# Design review: a nanobody against a Spiroplasma PTS IIB component

The target was the ascorbate-specific IIB component of the PTS system from Spiroplasma.

Target sequence: MKKILCACGNGMGSSLMIKIKVEKVLEKLGIDGKVDTSSIGEAKGIADNYDVVLCSTYLEEDLDDCSAFVVGLENLMDEAQIEIGLKQAFNI

Starting nanobody, numbered sequentially along the chain: QVQLVESGGGLVQAEGSLRLSCLVSGDINGLYNMGWYRQAPGKQREFVARIRWLGRTRYADSVRGRFTISKDNSKKTLYLQMGSLQPEDTAVYYCRLPRGGDYWGQGTQVTVSS

Computed backbone of the complex, before any changes:
Amino acid sequence: MKKILCACGNGMGSSLMIKIKVEKVLEKLGIDGKVDTSSIGEAKGIADNYDVVLCSTYLEEDLDDCSAFVVGLENLMDEAQIEIGLKQAFNI
Amino acid sequence: QVQLVESGGGLVQAEGSLRLSCLVSGDINGLYNMGWYRQAPGKQREFVARIRWLGRTRYADSVRGRFTISKDNSKKTLYLQMGSLQPEDTAVYYCRLPRGGDYWGQGTQVTVSS
Repeated sequence: MKKILCACGNGMGSSLMIKIKVEKVLEKLGIDGKVDTSSIGEAKGIADNYDVVLCSTYLEEDLDDCSAFVVGLENLMDEAQIEIGLKQAFNI
Repeated sequence: QVQLVESGGGLVQAEGSLRLSCLVSGDINGLYNMGWYRQAPGKQREFVARIRWLGRTRYADSVRGRFTISKDNSKKTLYLQMGSLQPEDTAVYYCRLPRGGDYWGQGTQVTVSS
């Protein structure tokens, strides 16, 4: 089972919307994965527990020294980019 | 299985240059989120440079302007061009690939003499 983290800037309700989009993409790709969400401050401390972290591009600097595959998106609502990132992270 | 093998280290005079290579073996669909790290004796390993998922490069402040990270997908090779080398750059240099696991090379020694 793959572990995916959605790291959102302010930890607002948008985290849930991004999680739902990521879950849709996982189902489409046939990937058995669990999607968690976090704030910016929390993500740096927990990122190493995940296979993939999706975040905005401005958070990438905080995640440059972690073991997760980081997918830095310009628009976290862009389902097509999410799909491309997950395919590349899982080597599909 | 993915393996990383660094090369190109050696002894160089201060202000000199070296180019490090990291050959990636295994079945992968591209070189994404790869980076270089270094560890001097008695110190913690530190970040040097990274090519992020969409290709943007990042550098540690201590090397910005002197080092350049690049890749060649057809050769499955990550590079670190190091210029204006100083004795403080002396370290073992490692490449890293966080993909479905956290892959590291065995490292290549860079020694900069004054």

All structures and binding effects described here were predicted by a model, and none was measured in an experiment.

## Design 1: position 50

Changing the binder's arginine 50 to glutamine, in CDR2, gave a better predicted binder than the starting design. Both side chains lay against target Asp64 and hydrogen-bonded to its backbone, so this contact did not require a positive charge. Hydrogen bonds from CDR1 also rearranged around target Gln88, Ala89 and Asn91, but no contact clearly explained the gain. This design became the baseline.

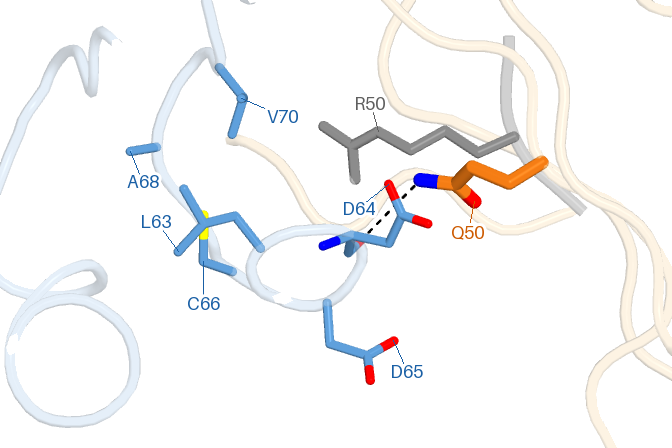
Arginine 50 to glutamine, with the old side chain in gray, the new one in orange and target residues, including Leu63, Asp64 and Asp65, in blue. These views use one predicted model apiece and draw its polar contacts as dashes; a bond that most other predictions lack is treated as absent in the text.

## Design 2: position 98

With proline 98 changed to leucine in CDR3, the design scored far below the baseline. Pro98 had rested against target Asp65, and the variant could not be placed reliably on the target. Proline restricts the backbone, so its loss may have unsettled the loop.

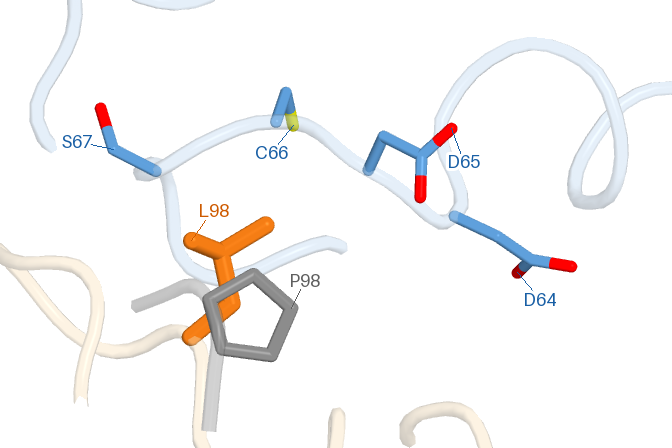
Proline 98 to leucine, overlaid on the earlier pose beside target Asp64, Asp65, Cys66 and Ser67.

## Design 3: position 52

The CDR2 change of arginine 52 to leucine made the nanobody much less likely to bind, by the model. Arg52 had touched target Glu60 and formed a salt bridge with target Asp64. No dependable complex emerged, plausibly because leucine offered this acidic patch neither charge nor side-chain hydrogen bonds.

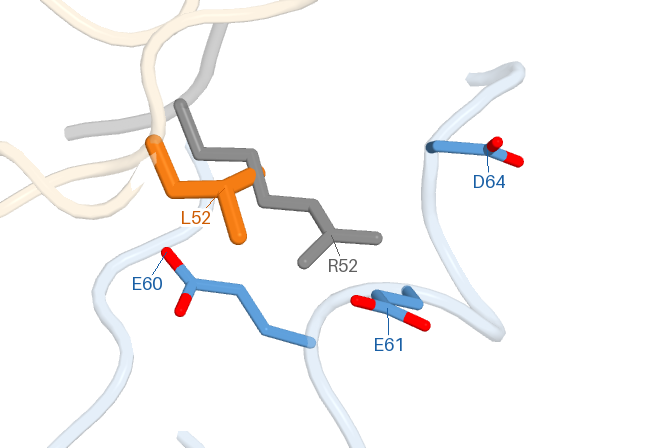
Arginine 52 to leucine, with target Glu60, Glu61 and Asp64.

## Design 4: positions 29, 32 and 98

This design combined asparagine 29 to threonine and tyrosine 32 to phenylalanine in CDR1 with proline 98 to arginine in CDR3. The modelled interaction got much weaker.

Thr29 hydrogen-bonded to target Asn91, replacing bonds to target Gln88 and Ala89, and Phe32 added contact with target Phe69. Arg98 reached the target backbone at Asp64 and Cys66. These reasonable-looking contacts did not explain the drop. Loss of the proline was a suspect, given design 2, but was not isolated here.

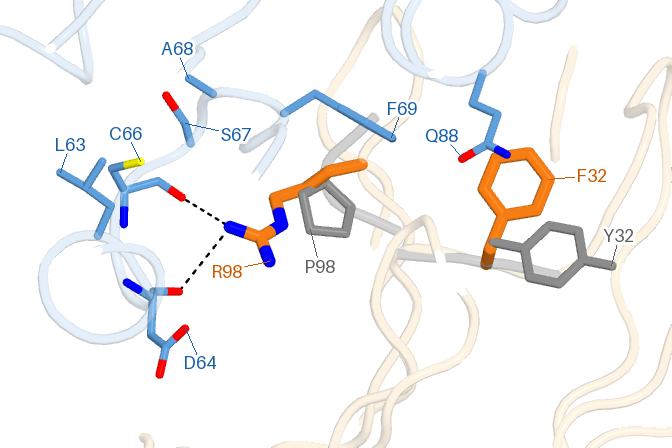
Proline 98 to arginine and tyrosine 32 to phenylalanine, with the old binder overlaid on the new pose near target Asp64, Cys66, Phe69 and Gln88.

## Design 5: position 99

Changing arginine 99 to valine in CDR3 produced a far poorer predicted binder. Arg99 had lain along target Ala68 and Phe69, whereas the variant had no trustworthy placement. Short, branched valine probably lacked the reach or the polar tip needed here.

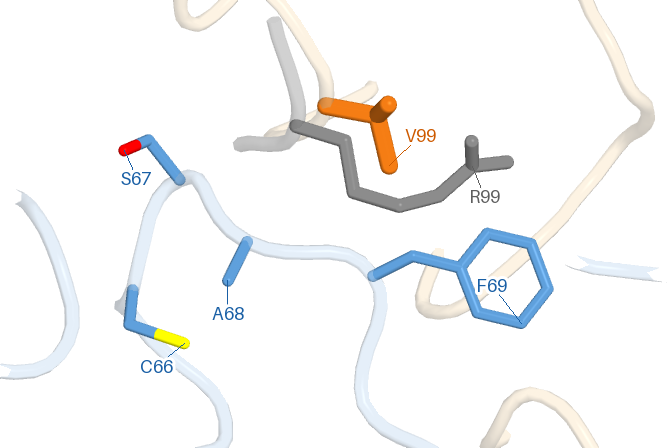
Arginine 99 to valine, overlaid on the earlier pose near target Ala68 and Phe69.

## Design 6: positions 29, 32 and 100

Asparagine 29 to aspartate, tyrosine 32 to phenylalanine and, in CDR3, glycine 100 to isoleucine together scored far below the baseline. Previously, Asn29 had hydrogen-bonded to target Gln88 and Ala89, Tyr32 had touched target Gln88, and Gly100 had shared a backbone hydrogen bond with target Ser67. The model found no convincing complex, and the effects of added charge, a lost hydroxyl and extra bulk could not be separated.

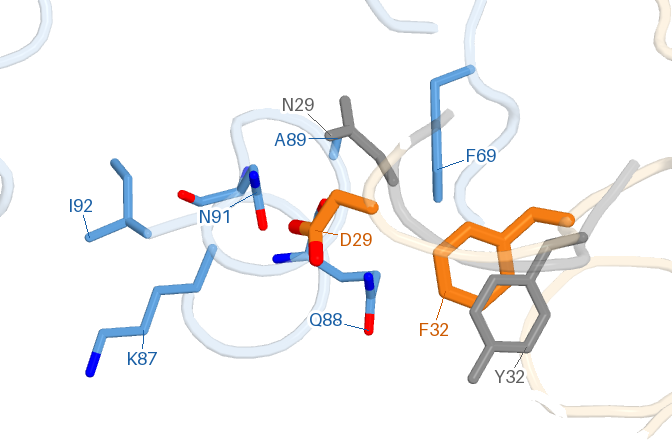
Asparagine 29 to aspartate and tyrosine 32 to phenylalanine, overlaid on the earlier pose near target Phe69, Gln88, Ala89 and Asn91.

## Design 7: positions 32, 96 and 100

The changes were tyrosine 32 to leucine, arginine 96 to serine and glycine 100 to alanine. By the model, binding became much less likely, and the binder's position was uncertain. The design removed both the ring beside target Gln88 and the CDR3 salt bridge from Arg96 to target Asp65. Either loss could have mattered, as could the reduced flexibility at binder position 100.

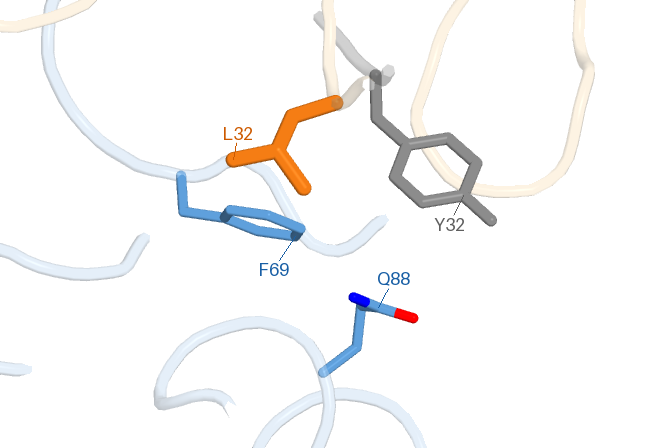
Tyrosine 32 to leucine, overlaid on the earlier pose beside target Phe69 and Gln88.

## Design 8: position 100

On its own, glycine 100 to leucine weakened the modelled interaction. The backbone hydrogen bond to target Ser67 gave way to side-chain contact with target Phe90 and Asn91, while the binder's Asn29 shifted its hydrogen bonds toward target Asn91 and Ile92. The new packing apparently did not repay what was lost, and design 1 remained the baseline.

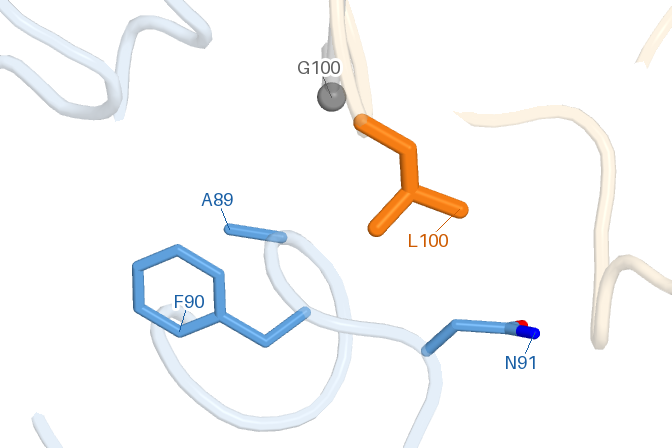
Glycine 100 to leucine, with the old binder overlaid on the new pose near target Ala89, Phe90 and Asn91.

## Design 9: positions 57, 58 and 100

Two CDR2 changes, threonine 57 to isoleucine and arginine 58 to lysine, were combined with glycine 100 to leucine. The design scored far above the baseline.

Lys58 kept the arginine's salt bridges to target Glu61 and Asp64, adding a hydrogen bond to the former's backbone and close contact with the latter. Leu100 again met target Phe90 and Asn91. Neither residue at binder position 57 touched the target consistently.

Because Leu100 alone had been unfavorable, the gain presumably needed one or both CDR2 changes, perhaps acting with the leucine. Lysine's compact charged group may have fitted the acidic patch better, but no variant isolated it. All three changes were carried forward as the new baseline.

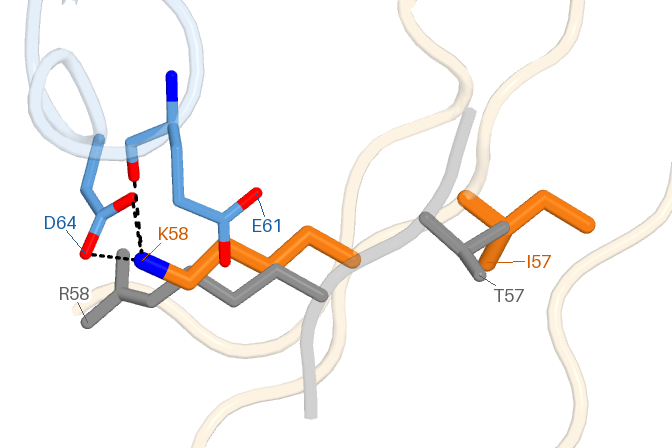
Arginine 58 to lysine and threonine 57 to isoleucine, with target Glu61 and Asp64.

## Design 10: position 50

Reverting glutamine 50 to arginine gave a poorer predicted binder. In this baseline Gln50 only grazed target Leu63, whereas arginine hydrogen-bonded to the target backbone at Leu63 and Asp64 and formed a salt bridge with the latter.

Elsewhere, the binder's Tyr37 and Arg45 lost contacts with target Asp65, and its Lys58 lost the bond to the target backbone. Arginine may have crowded an already positive surface at its neighbours' expense. As in design 1, the model preferred glutamine.

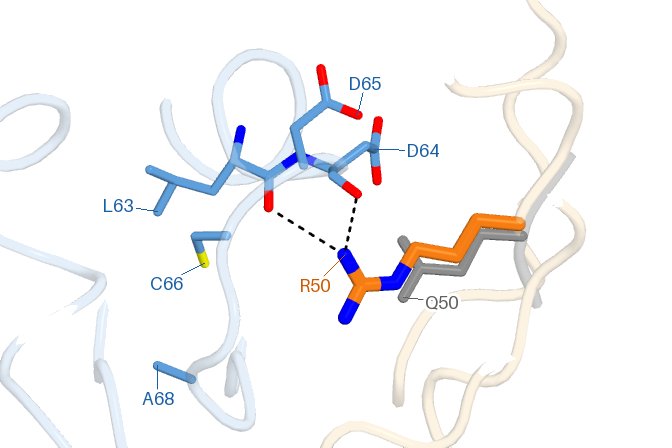
Glutamine 50 to arginine, near target Leu63, Asp64 and Asp65.

## Design 11: position 99

The modelled interaction became much weaker on changing arginine 99 to isoleucine. Isoleucine still touched target Phe69 and Asn91, but the hydrogen bonds to target Asn91 and the backbone of target Gln88 disappeared. Together with the valine result, this suggested that nonpolar contact could not replace arginine's polar end.

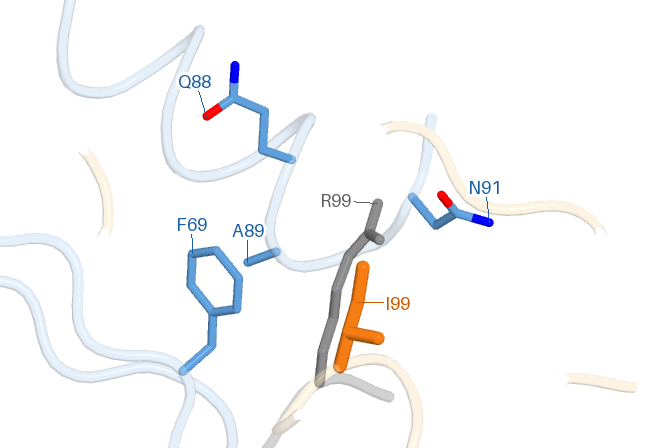
Arginine 99 to isoleucine, with target Phe69, Gln88, Ala89 and Asn91.

## Design 12: position 56

Arginine 56 to phenylalanine, in CDR2, scored below the baseline. Arg56 had touched target Thr57, paired with target Glu60 and hydrogen-bonded to the backbone of target Gly72. The phenyl ring found no lasting partner. The binder's Arg52 switched its salt bridging from target Asp64 to Glu60 and Glu61, which may have partly cushioned the loss.

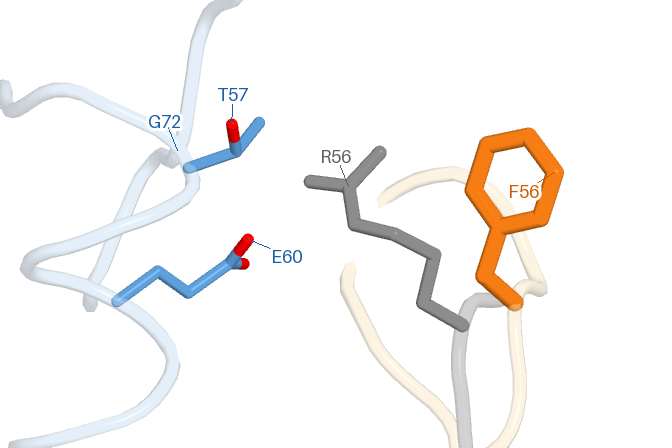
Arginine 56 to phenylalanine, with target Thr57, Glu60 and Gly72.

## Design 13: positions 29, 33 and 98

Changing asparagine 29 to leucine, asparagine 33 to aspartate and proline 98 to asparagine gave a far poorer predicted binder, without a credible bound arrangement. In the baseline, Asn29 had hydrogen-bonded to target Asn91 and Ile92, while Asn33 and Pro98 held the backbone of a target strand at Val70 and Phe69. Leucine and aspartate lack asparagine's side-chain hydrogen-bond donor, a possible cause alongside the lost proline.

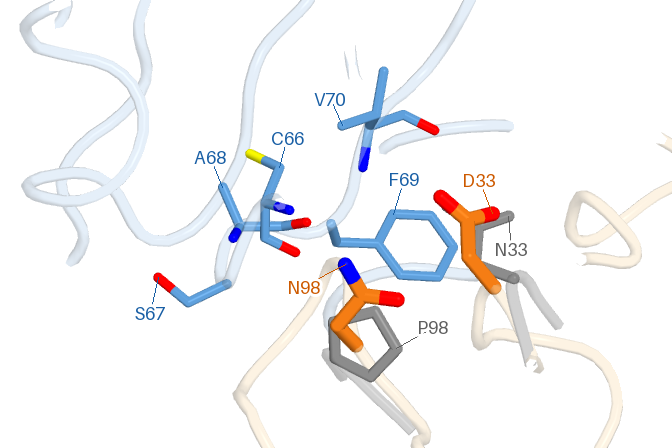
Proline 98 to asparagine and asparagine 33 to aspartate, overlaid on the earlier pose near target Ser67, Phe69 and Val70.

## Design 14: positions 56, 98 and 99

Arginine 56 to proline, proline 98 to aspartate and arginine 99 to glutamate left the nanobody much less likely to bind, by the model. No reliable complex was found. The changes removed the arginines that had engaged target Glu60, Gln88 and Asn91, and added negative charge to a binder facing an acidic site. Repulsion and altered loop shapes were both plausible causes.

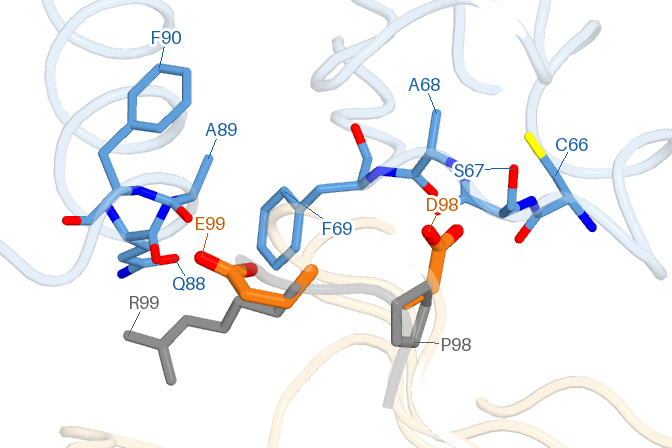
Arginine 99 to glutamate and proline 98 to aspartate, overlaid on the earlier pose near target Ser67, Phe69 and Gln88.

## Design 15: positions 53, 58 and 100

Tryptophan 53 to phenylalanine, in CDR2, accompanied two reversions, lysine 58 to arginine and leucine 100 to glycine. The result scored far below the baseline.

Phe53 stayed on the hydrophobic patch around target Val71, Leu73 and Ile84, without tryptophan's hydrogen bond to target Gln88. Arg58 lacked lysine's salt bridge and hydrogen bond to target Glu61. Gly100 gave up contact with target Phe90 and Asn91 and only brushed target Ala89. This design alone could not show which loss mattered.

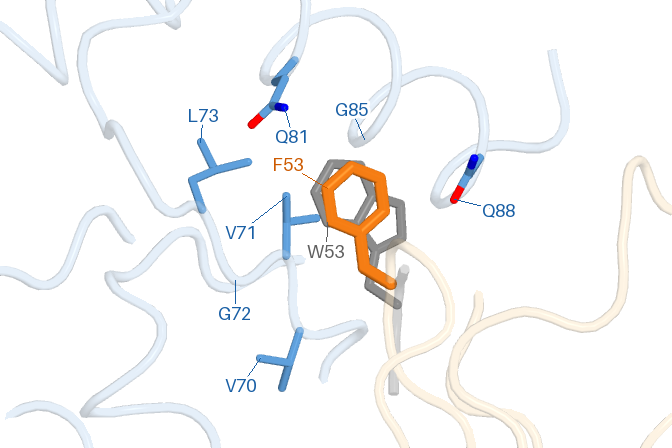
Tryptophan 53 to phenylalanine, near target Val71, Leu73, Gly85 and Gln88.

## Design 16: position 96

A much weaker modelled interaction followed the change of arginine 96 to glutamate. Arg96 had formed a salt bridge with target Asp65 and a hydrogen bond to the backbone of target Cys66. Reversing its charge would bring two carboxylates together, which probably explained why the model could not settle on a complex.

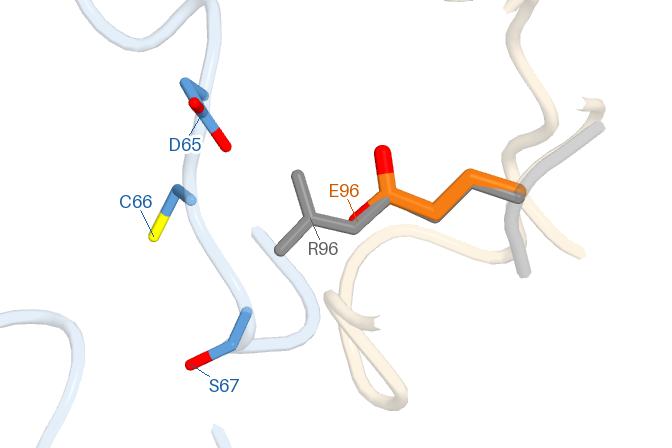
Arginine 96 to glutamate, overlaid on the earlier pose beside target Asp65, Cys66 and Ser67.

## Design 17: position 99

Changing arginine 99 to phenylalanine yielded a far poorer predicted binder, with no dependable placement. A ring could in principle stack against target Phe69, but it could not supply arginine's hydrogen bonds to target Gln88 and Asn91. Aromatic bulk thus appeared to be as unsuitable here as valine and isoleucine.

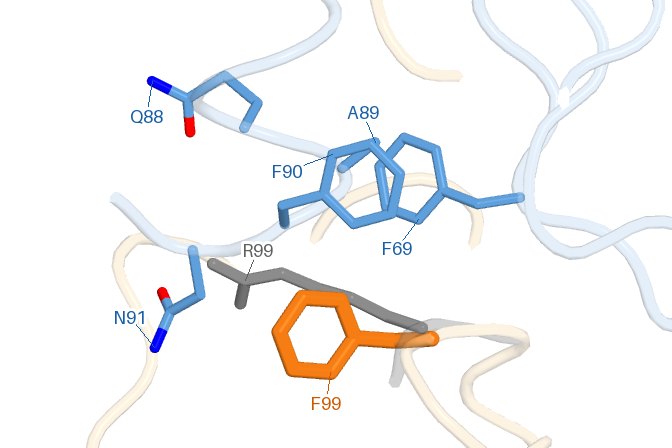
Arginine 99 to phenylalanine, near target Phe69, Gln88 and Asn91.

## Design 18: positions 29, 53 and 58

With asparagine 29 to serine, tryptophan 53 to tyrosine and lysine 58 to asparagine, the model rated binding much less likely and left the geometry unresolved. Serine shortened the side chain that had met target Asn91, and tyrosine would bring a hydroxyl toward the hydrophobic patch. Asparagine removed the charge paired with target Glu61 and Asp64. Any of these could have contributed.

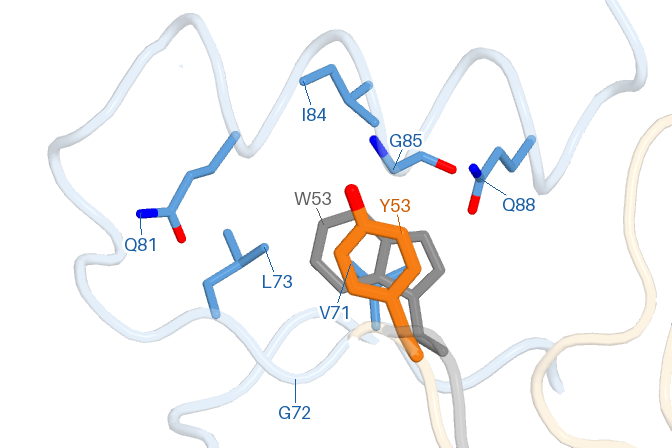
Tryptophan 53 to tyrosine, near target Val71, Leu73, Ile84 and Gln88.

## Design 19: position 53

Made alone, tryptophan 53 to phenylalanine scored above the baseline and was kept. Phe53 sat against target Val71, Leu73, Ile84, Gly85 and Gln88. It gave up tryptophan's contacts with target Phe69, Gly72 and Gln81, along with the hydrogen bond to target Gln88.

The smaller, wholly nonpolar ring may have fitted more comfortably, although the contacts did not establish why. The result also implicated the reversions at positions 58 and 100, singly or together, in the drop seen in design 15.

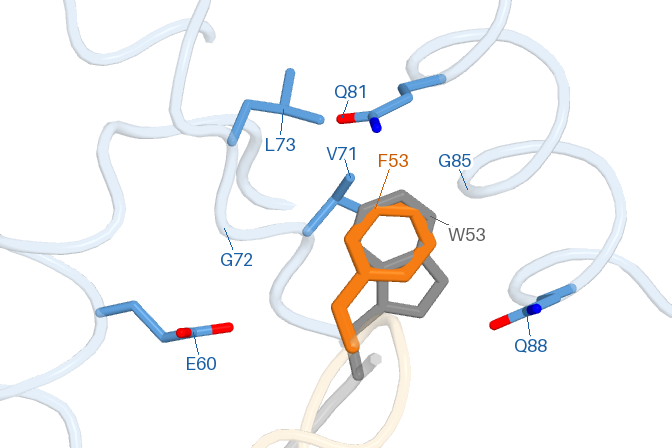
Tryptophan 53 to phenylalanine, with target residues including Val71, Gly72, Leu73 and Gln88.

## The final design and what the predictions favored

Design 19 was the best overall, scoring far above the start with a confidently predicted interface. It carried arginine 50 to glutamine, tryptophan 53 to phenylalanine, threonine 57 to isoleucine, arginine 58 to lysine and glycine 100 to leucine.

Final sequence: QVQLVESGGGLVQAEGSLRLSCLVSGDINGLYNMGWYRQAPGKQREFVAQIRFLGRIKYADSVRGRFTISKDNSKKTLYLQMGSLQPEDTAVYYCRLPRLGDYWGQGTQVTVSS

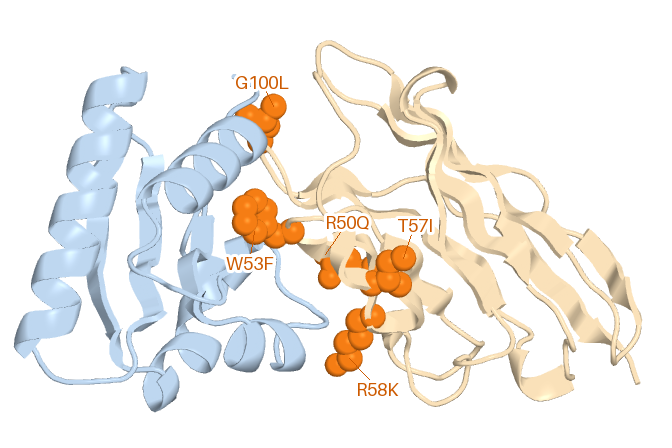
The whole final complex, with the target in pale blue, the binder in pale orange and the side chains that differ from the start as orange spheres.

The predictions favored positive side chains facing the target's acidic Glu60, Glu61, Asp64 and Asp65, supplied by the binder's Arg52, Arg56, Lys58 and Arg96. Single changes supported each of those arginines, while the evidence for lysine came from combinations. More charge was not always preferred, since glutamine outscored arginine at binder position 50 in both comparisons.

On the target's hydrophobic patch at Val71, Leu73 and Ile84, the model favored phenylalanine over tryptophan at binder position 53. Near target Phe69, it favored the binder's Pro98, probably for loop shape, and Arg99, which combined packing with hydrogen bonds. The binder's Leu100 was supported only alongside Ile57 and Lys58. Its Asn29, Tyr32 and Asn33 supplied polar and aromatic contacts, but were never changed individually.

The changes to avoid, by these predictions, were hydrophobic replacements for the binder's arginines at 52, 56 and 99, an acidic residue at 96, and loss of Pro98. Added contacts alone were an unreliable guide, as arginine at binder position 50 touched more of the target and scored lower, while phenylalanine at 53 touched less and scored higher.